Client: The target is a DUF4936 family protein from Zetaproteobacteria.

Target sequence: MPDAFVWYHASEELEPALLAWMDVVETEAGVRGKLYVRKENEKVTFMECYSDVSSPTILRIEQLAAANTLFTSLTRRCESFIRLDNHAPRYDQ

Starting nanobody: QLQLVESGGGLVQAGGSMRLSCAASRNIGNYYMGWHRQAPGKQRELVAKILGEYSATADSVKGRFTISRDNTKNTVYLQMNSLKVEDTAVYYCAAREVGSSDEYWGQGTQVTVSS

A model of the two together, with the target as the first chain:
Amino acid sequence: MPDAFVWYHASEELEPALLAWMDVVETEAGVRGKLYVRKENEKVTFMECYSDVSSPTILRIEQLAAANTLFTSLTRRCESFIRLDNHAPRYDQ
Amino acid sequence: QLQLVESGGGLVQAGGSMRLSCAASRNIGNYYMGWHRQAPGKQRELVAKILGEYSATADSVKGRFTISRDNTKNTVYLQMNSLKVEDTAVYYCAAREVGSSDEYWGQGTQVTVSS
């Protein structure tokens, strides 16, 4: 299953509310994500990362966000990626 | 490939109402749908958005504009009431698929509010 990455620009004042949002997602969608922040040129970008999530779960998370007034003025951009994984044993030596 | 066609724009007097439509070429259930506008000399701004049953509007149009959708027609609407001269702009329908970087835009429809 792919990983989902949801990013948006927002005020850094929202950090406590966004951390609490990650708890809401775990409670309501059953997925514990990780929240990252990047602060550049007076622009603050947040990224929510969810490992091994199905398309229905991603849609559920985004529907929960759409219902939450925290995100009313924010543009959430959700993108899925297949994780490149080096699990196979190395036998070349 | 998603195609979006706007309709319903035109000239309206201040205080009037107008409804914009955005017809999509396929099912929109997995798409963030939105209306944006661009007034002369200004940056394009989000006016309203909808995903599933949940919608929101920008503060500048709160209480006056309503976004809705009809899944059986793959169509999104923008109902604009109590129009003001400052609402004059080109209005664009936009879509972004959940989980994808793909973004789709209509050609835009002009809304002109005369005093």

Consultant: All structures and binding outcomes here are computed predictions, not measurements.

Client: Does glycine in place of the binder's Ser101, which rests against target Glu79 from CDR3, make it stick better?

Consultant: Yes, predicted binding improves, and this mutant becomes the incumbent, the design to build on. Gly101 only grazes target Cys78 and Glu79, and binder Ser100 loses its backbone hydrogen bond to that cysteine. The contacts don't explain the gain; added loop flexibility might.

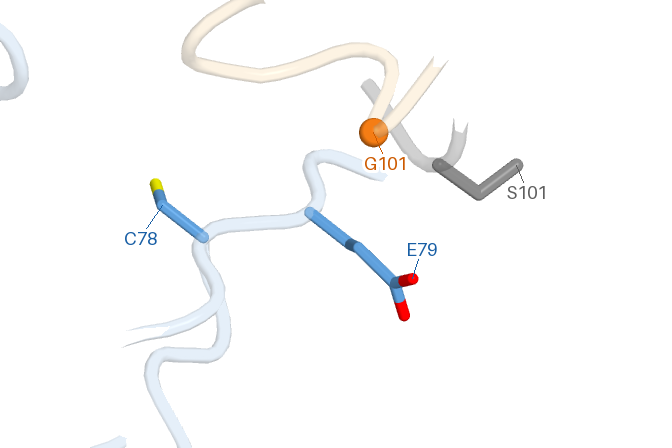
Glycine in place of Ser101, with the old side chain gray, the new residue orange, and target Cys78 and Glu79 blue. In every panel, a dashed line is a polar contact in that particular model; the discussion ignores those that don't recur across predictions.

Client: Imagine serine in place of Asn30 in CDR1 and threonine in place of Leu51 in CDR2. Asn30 brushes target Leu59, while Leu51 lies against target Glu62, Gln63 and Ala66. How would affinity compare?

Consultant: Predicted affinity is far lower, with no reliable bound arrangement. Threonine may cover that helix poorly, but either substitution could be responsible.

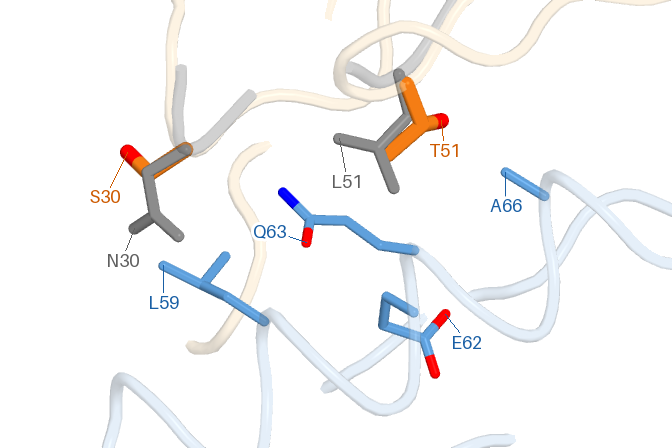
Serine in place of Asn30 and threonine in place of Leu51, near target Leu59, Glu62, Gln63 and Ala66.

Client: Any penalty from histidine in place of Arg96? This CDR3 arginine presses against target Arg77, another positive charge.

Consultant: Yes, a predicted penalty. Yet His96 and binder Tyr32 gain hydrogen bonds to the target backbone at Arg76 and Glu62 respectively, and binder Ala56 meets target Thr72. These contacts leave the loss unexplained.

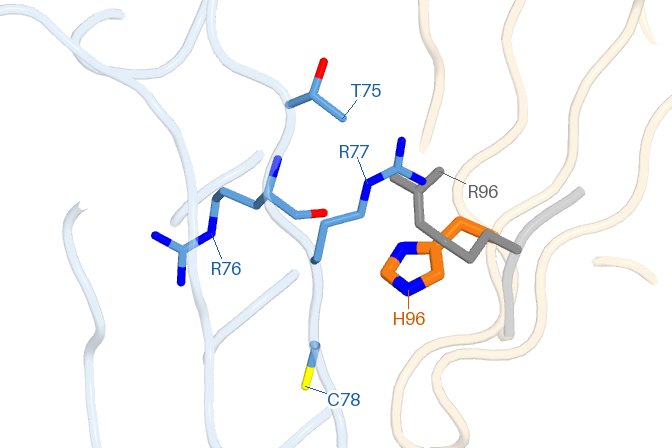
Histidine in place of Arg96, near target Arg76 and Arg77.

Client: Does glutamate in place of Arg96, beside that same target arginine, improve binding?

Consultant: No, modelled binding is much worse, and no convincing complex emerges. An opposite charge looks attractive, but arginine's reach may matter more than the apparent repulsion.

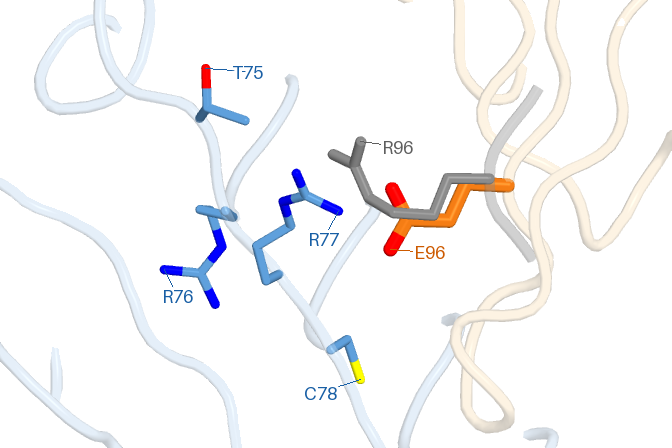
Glutamate in place of Arg96, near target Arg76 and Arg77.

Client: How would affinity compare with serine in place of Val98, a CDR3 residue touching target Cys78?

Consultant: It is expected to be far lower, and the binder's placement becomes uncertain. A small polar side chain probably cannot replace valine's hydrophobic contact.

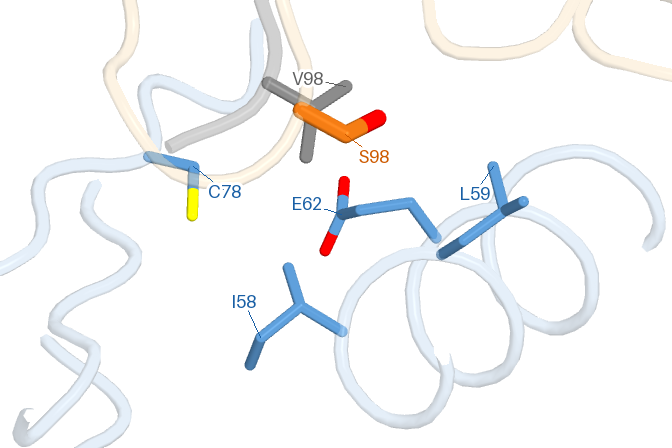
Serine in place of Val98, near target Ile58, Leu59, Glu62 and Cys78.

Client: Any cost to tyrosine in place of Gly29 with phenylalanine in place of Lys49? Gly29 in CDR1 skims target Leu59; Lys49 in CDR2 hydrogen-bonds to the target backbone at Phe71, Thr72 and Leu74.

Consultant: Yes, a heavy predicted cost, with no dependable docking. Phenylalanine cannot donate hydrogen bonds to that loop's carbonyls, a plausible cause, though the tyrosine may contribute.

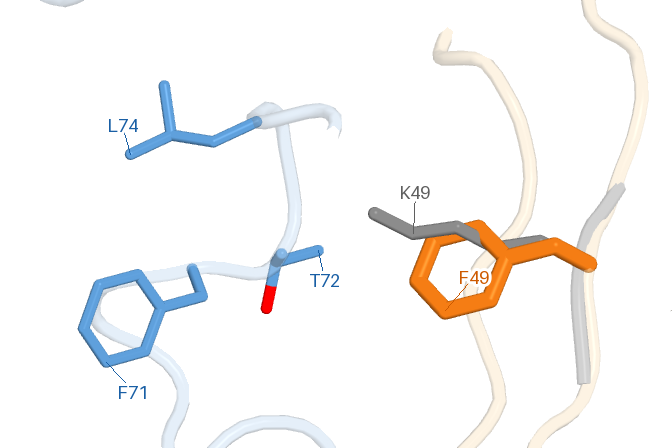
Phenylalanine in place of Lys49, overlaid on the earlier design's pose, near target Phe71, Thr72 and Leu74.

Client: Does arginine in place of Leu51, which covers target Glu62, Gln63 and Ala66, tighten binding?

Consultant: No, computed binding is far weaker, without a trustworthy pose. Despite the nearby glutamate, this helical surface seems to prefer a shorter, nonpolar partner.

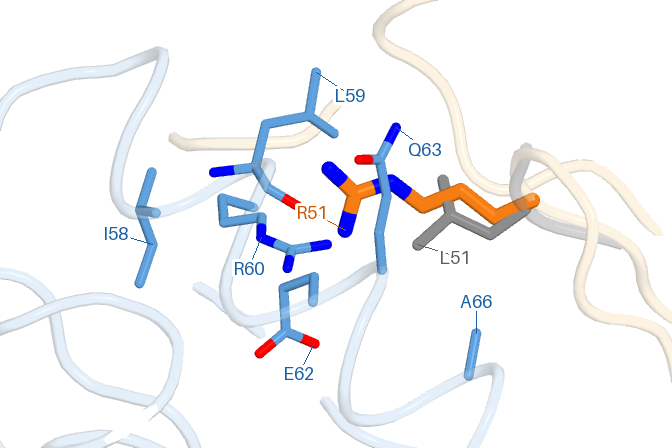
Arginine in place of Leu51, overlaid on the earlier design's pose, near target Glu62, Gln63 and Ala66.

Client: Picture asparagine in place of Tyr32 and arginine in place of Lys49. Tyr32 in CDR1 leans on and hydrogen-bonds to target Glu62; Lys49 holds the backbone around target Thr72. Where would affinity land?

Consultant: Far below the incumbent's, by prediction, with no settled binding mode. Asparagine lacks the ring, and arginine may fit the loop poorly, but their effects cannot be separated.

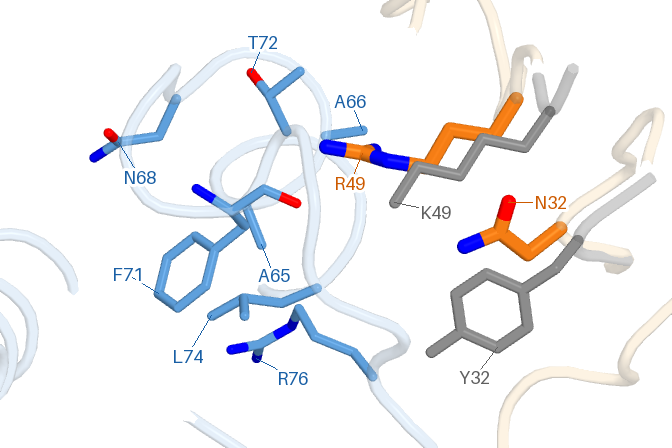
Asparagine in place of Tyr32 and arginine in place of Lys49, near target Ala66, Phe71, Thr72 and Leu74.

Client: Any penalty from histidine in place of Tyr32 plus isoleucine in place of Leu51? Both original residues contact the target helix at Glu62.

Consultant: Yes, a large modelled penalty, and no credible complex. A smaller ring or a branch nearer the backbone could spoil the fit, conservative as both substitutions look.

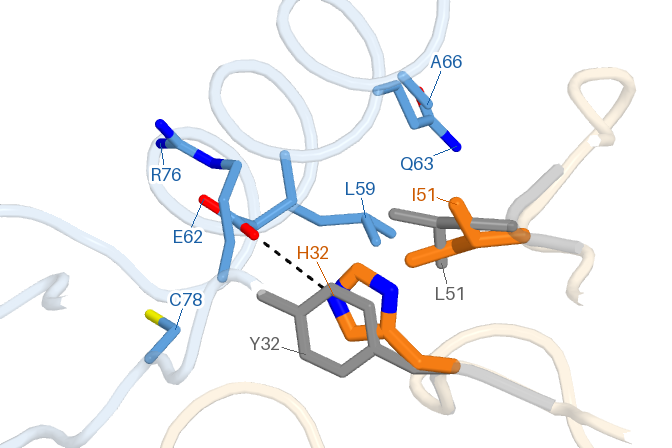
Histidine in place of Tyr32 and isoleucine in place of Leu51, near target Glu62, Gln63 and Ala66.

Client: Does serine in place of both Val98 and Gly99 help? Val98 touches target Cys78, and Gly99 makes backbone hydrogen bonds with the target strand at Cys78 and Ser80.

Consultant: No, predicted binding falls sharply, leaving the pose unresolved. Serine at 98 does that alone, so this says little about position 99.

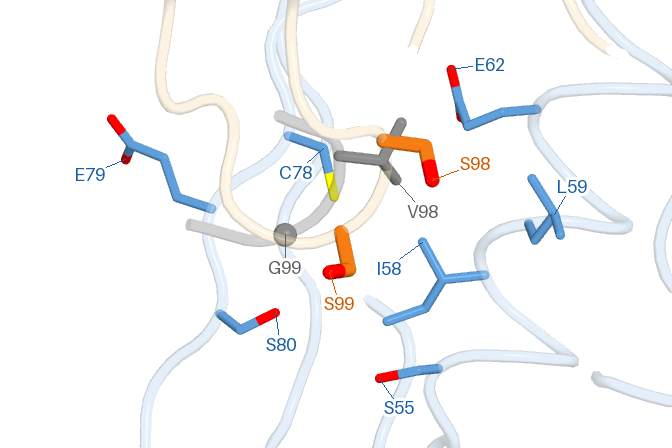
Serine in place of Val98 and Gly99, near target Ile58, Cys78 and Ser80.

Client: Suppose the only substitution is isoleucine in place of Tyr32, the partner of target Glu62. How does affinity compare?

Consultant: Computed affinity is much lower, with no reliable placement. Hydrophobicity alone appears insufficient: isoleucine offers neither an aromatic face nor a hydrogen-bond donor.

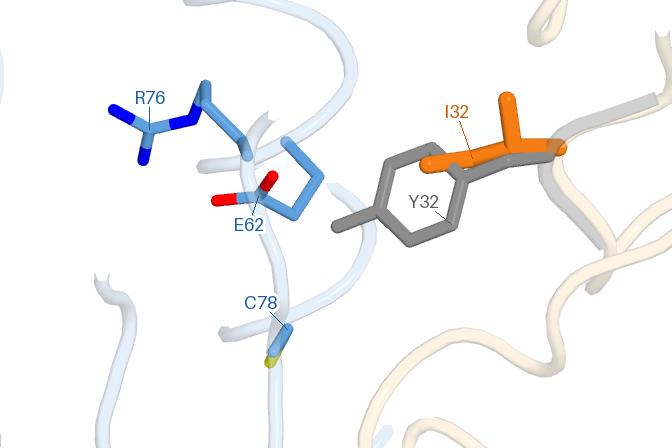
Isoleucine in place of Tyr32, overlaid on the earlier design's pose, near target Glu62, Arg76 and Cys78.

Client: Any penalty from glycine in place of Tyr54 and leucine in place of Gly99? Tyr54 in CDR2 covers target Ala66 and Ala67; Gly99 pairs with the backbone of target Cys78 and Ser80.

Consultant: None; it's a predicted bonus, making this mutant the incumbent. Leu99 trades the strand hydrogen bonds for contact with target Ser55 and Ile58, while Gly54 hardly reaches the alanines. Binder Val98 shifts from target Cys78 to Glu62, binder Ala56 meets target Thr72, and binder Arg96 stops pressing on target Arg77. New hydrophobic burial may explain the gain, though neither substitution is tested alone.

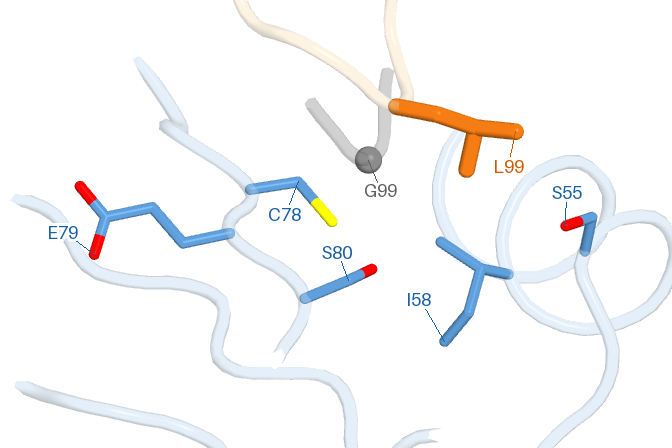
Leucine in place of Gly99, near target Ser55, Ile58, Cys78 and Ser80.

Client: Does threonine in place of the binder's own Ser55, in CDR2 and just brushing target Ala66, strengthen binding?

Consultant: No, predicted binding stays roughly where it is, so the incumbent remains. Threonine makes the same glancing contact, probably leaving its extra methyl little to do.

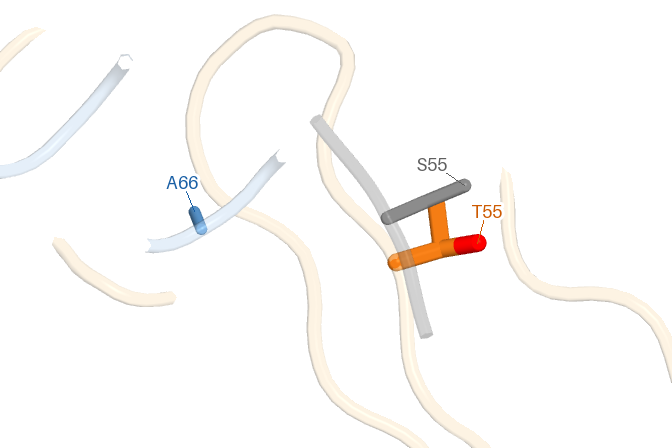
Threonine in place of binder Ser55, near target Ala66.

Client: Imagine tryptophan in place of both Tyr32, which hydrogen-bonds to target Glu62, and Leu99, which sits against target Ser55 and Ile58. How would affinity compare?

Consultant: Modelled affinity is higher, and this becomes the incumbent. Trp32 keeps the hydrogen bond and reaches target Ala66. Trp99 spreads across target Pro2, Val53, Ser54, Ser55, Ile58 and Ser80, and binder Val98 adds contact with target Ile58. The broad indole rings probably bury more surface, but the credit belongs to the pair.

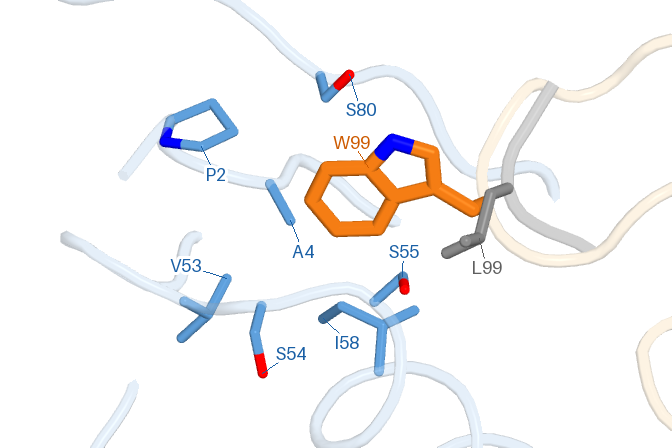
Tryptophan in place of Leu99, near target Pro2, Val53, Ser54, Ser55, Ile58 and Ser80.

Client: Any cost to asparagine in place of Ala56, which touches target Thr72 from CDR2, with methionine in place of Trp99 on that broad patch?

Consultant: None predicted, and no bonus either; the incumbent stays. Asn56 hydrogen-bonds to target Thr72 and the Ala66 backbone and touches target Thr69, while binder Lys49, Leu51 and Ser55 also gain contacts. Met99 covers just target Ile58 and Cys78, binder Trp32 loses its hydrogen bond, and binder Val98 leaves target Ile58 and Leu59. Gains around CDR2 may offset losses elsewhere.

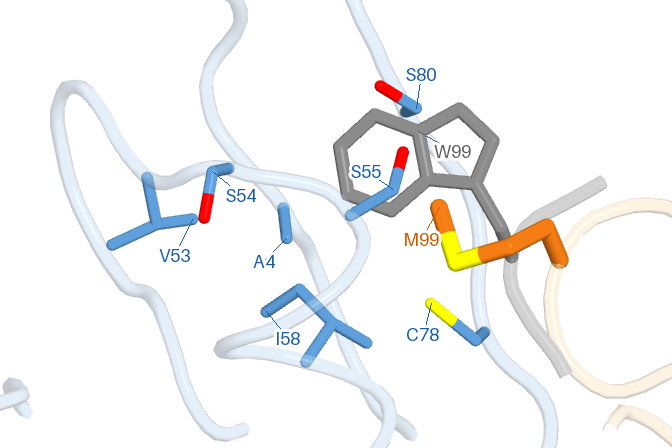
Methionine in place of Trp99, near target Ile58, Cys78 and Ser80.

Client: Does tyrosine in place of Trp32, with phenylalanine in place of Arg96, improve binding? Trp32 engages target Glu62 and Ala66; Arg96 now hydrogen-bonds to the backbone of target Arg76, beside Arg77.

Consultant: No, expected binding is far worse. Tyr32 still bonds to target Glu62, but Phe96 loses the backbone bond and only skims target Arg77. Since earlier incumbents tolerate tyrosine, phenylalanine is the likelier cause, though that is unproven.

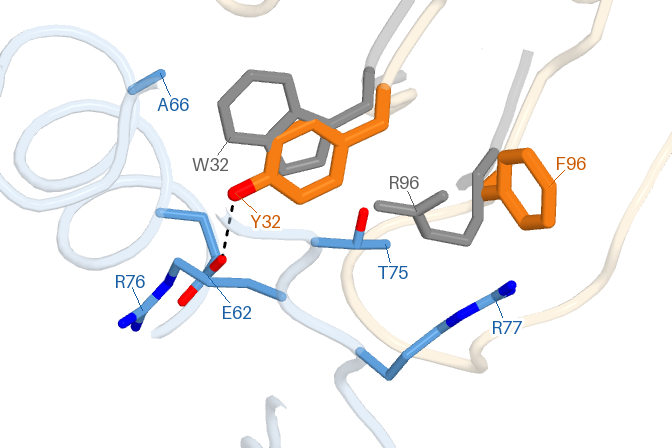
Tyrosine in place of Trp32 and phenylalanine in place of Arg96, near target Glu62, Ala66, Arg76 and Arg77.

Client: What happens to affinity with threonine in place of Trp32 and tyrosine in place of Gly54? Trp32 bonds to target Glu62, and Gly54 grazes target Ala66 and Ala67.

Consultant: It is predicted to drop steeply, with no clear bound pose. Tyr54 is present in the starting design, so suspicion falls mainly on losing the large ring at 32.

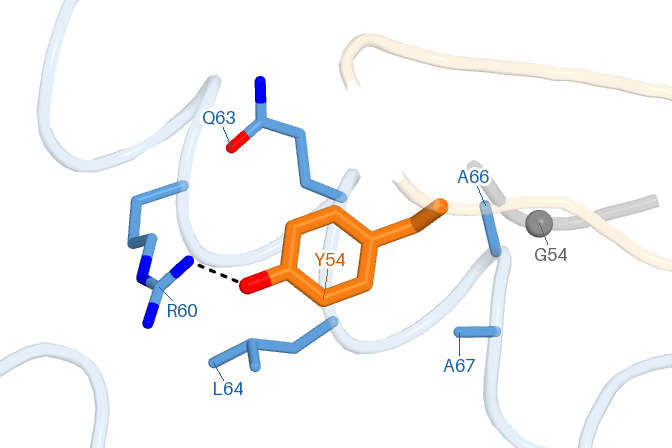
Tyrosine in place of Gly54, near target Gln63, Ala66 and Ala67.

Client: Any penalty from tyrosine in place of Val98, now nestled against target Ile58, Leu59 and Glu62?

Consultant: Yes, a severe computed penalty, and no convincing complex. The space against this helix is probably too tight for tyrosine.

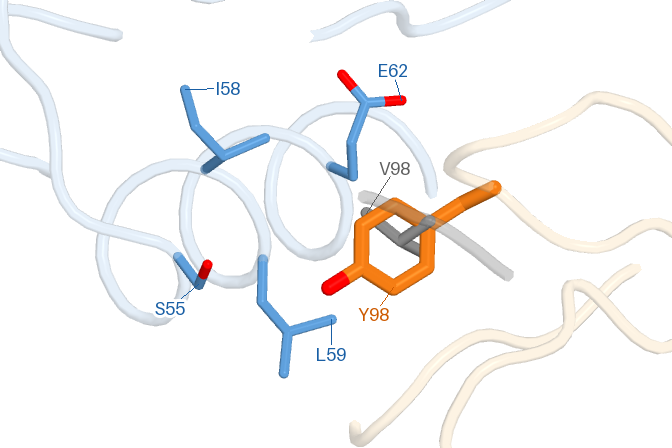
Tyrosine in place of Val98, near target Ile58, Leu59 and Glu62.

Client: Which design comes out best?

Consultant: The one carrying tryptophan in place of Tyr32 and Gly99, and glycine in place of Tyr54 and Ser101. Its predicted binding is far better than the starting design's, with moderate confidence in the interface.

Final sequence: QLQLVESGGGLVQAGGSMRLSCAASRNIGNYWMGWHRQAPGKQRELVAKILGEGSATADSVKGRFTISRDNTKNTVYLQMNSLKVEDTAVYYCAAREVWSGDEYWGQGTQVTVSS

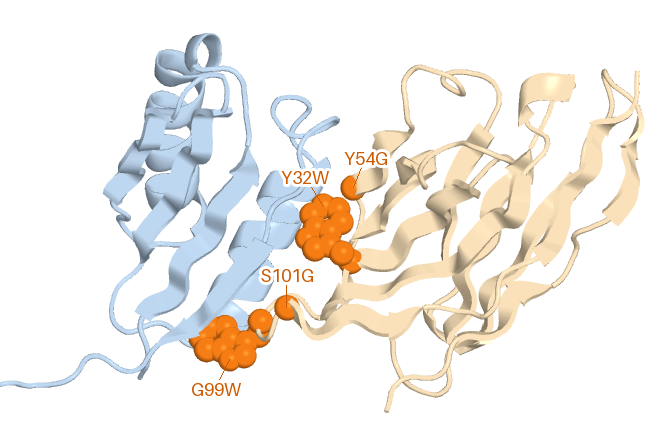
The final complex, with the target pale blue, the binder pale orange, and side chains that differ from the start as orange spheres.

Client: What does this target want from a binder?

Consultant: Along the target helix around Glu62, the predictions favor a large aromatic hydrogen-bond donor at binder position 32, leucine at 51 and a compact hydrophobic valine at 98. They favor a bulky hydrophobe at 99, with tryptophan covering the patch around target Ile58 most broadly. Binder Lys49 and Arg96 supply long donors to the target's loop backbone between Phe71 and Arg76, while binder Glu103 forms a salt bridge with target Arg77. Glycine suits binder position 101 and is accommodated at 54, and 55 and 56 appear to allow some variation.

The predictions argue against isoleucine at 32, arginine at 51, and serine or tyrosine at 98. They also discourage replacing Arg96 merely because it sits near a like charge. Lys49 looks worth keeping, though its replacements appear only alongside other substitutions.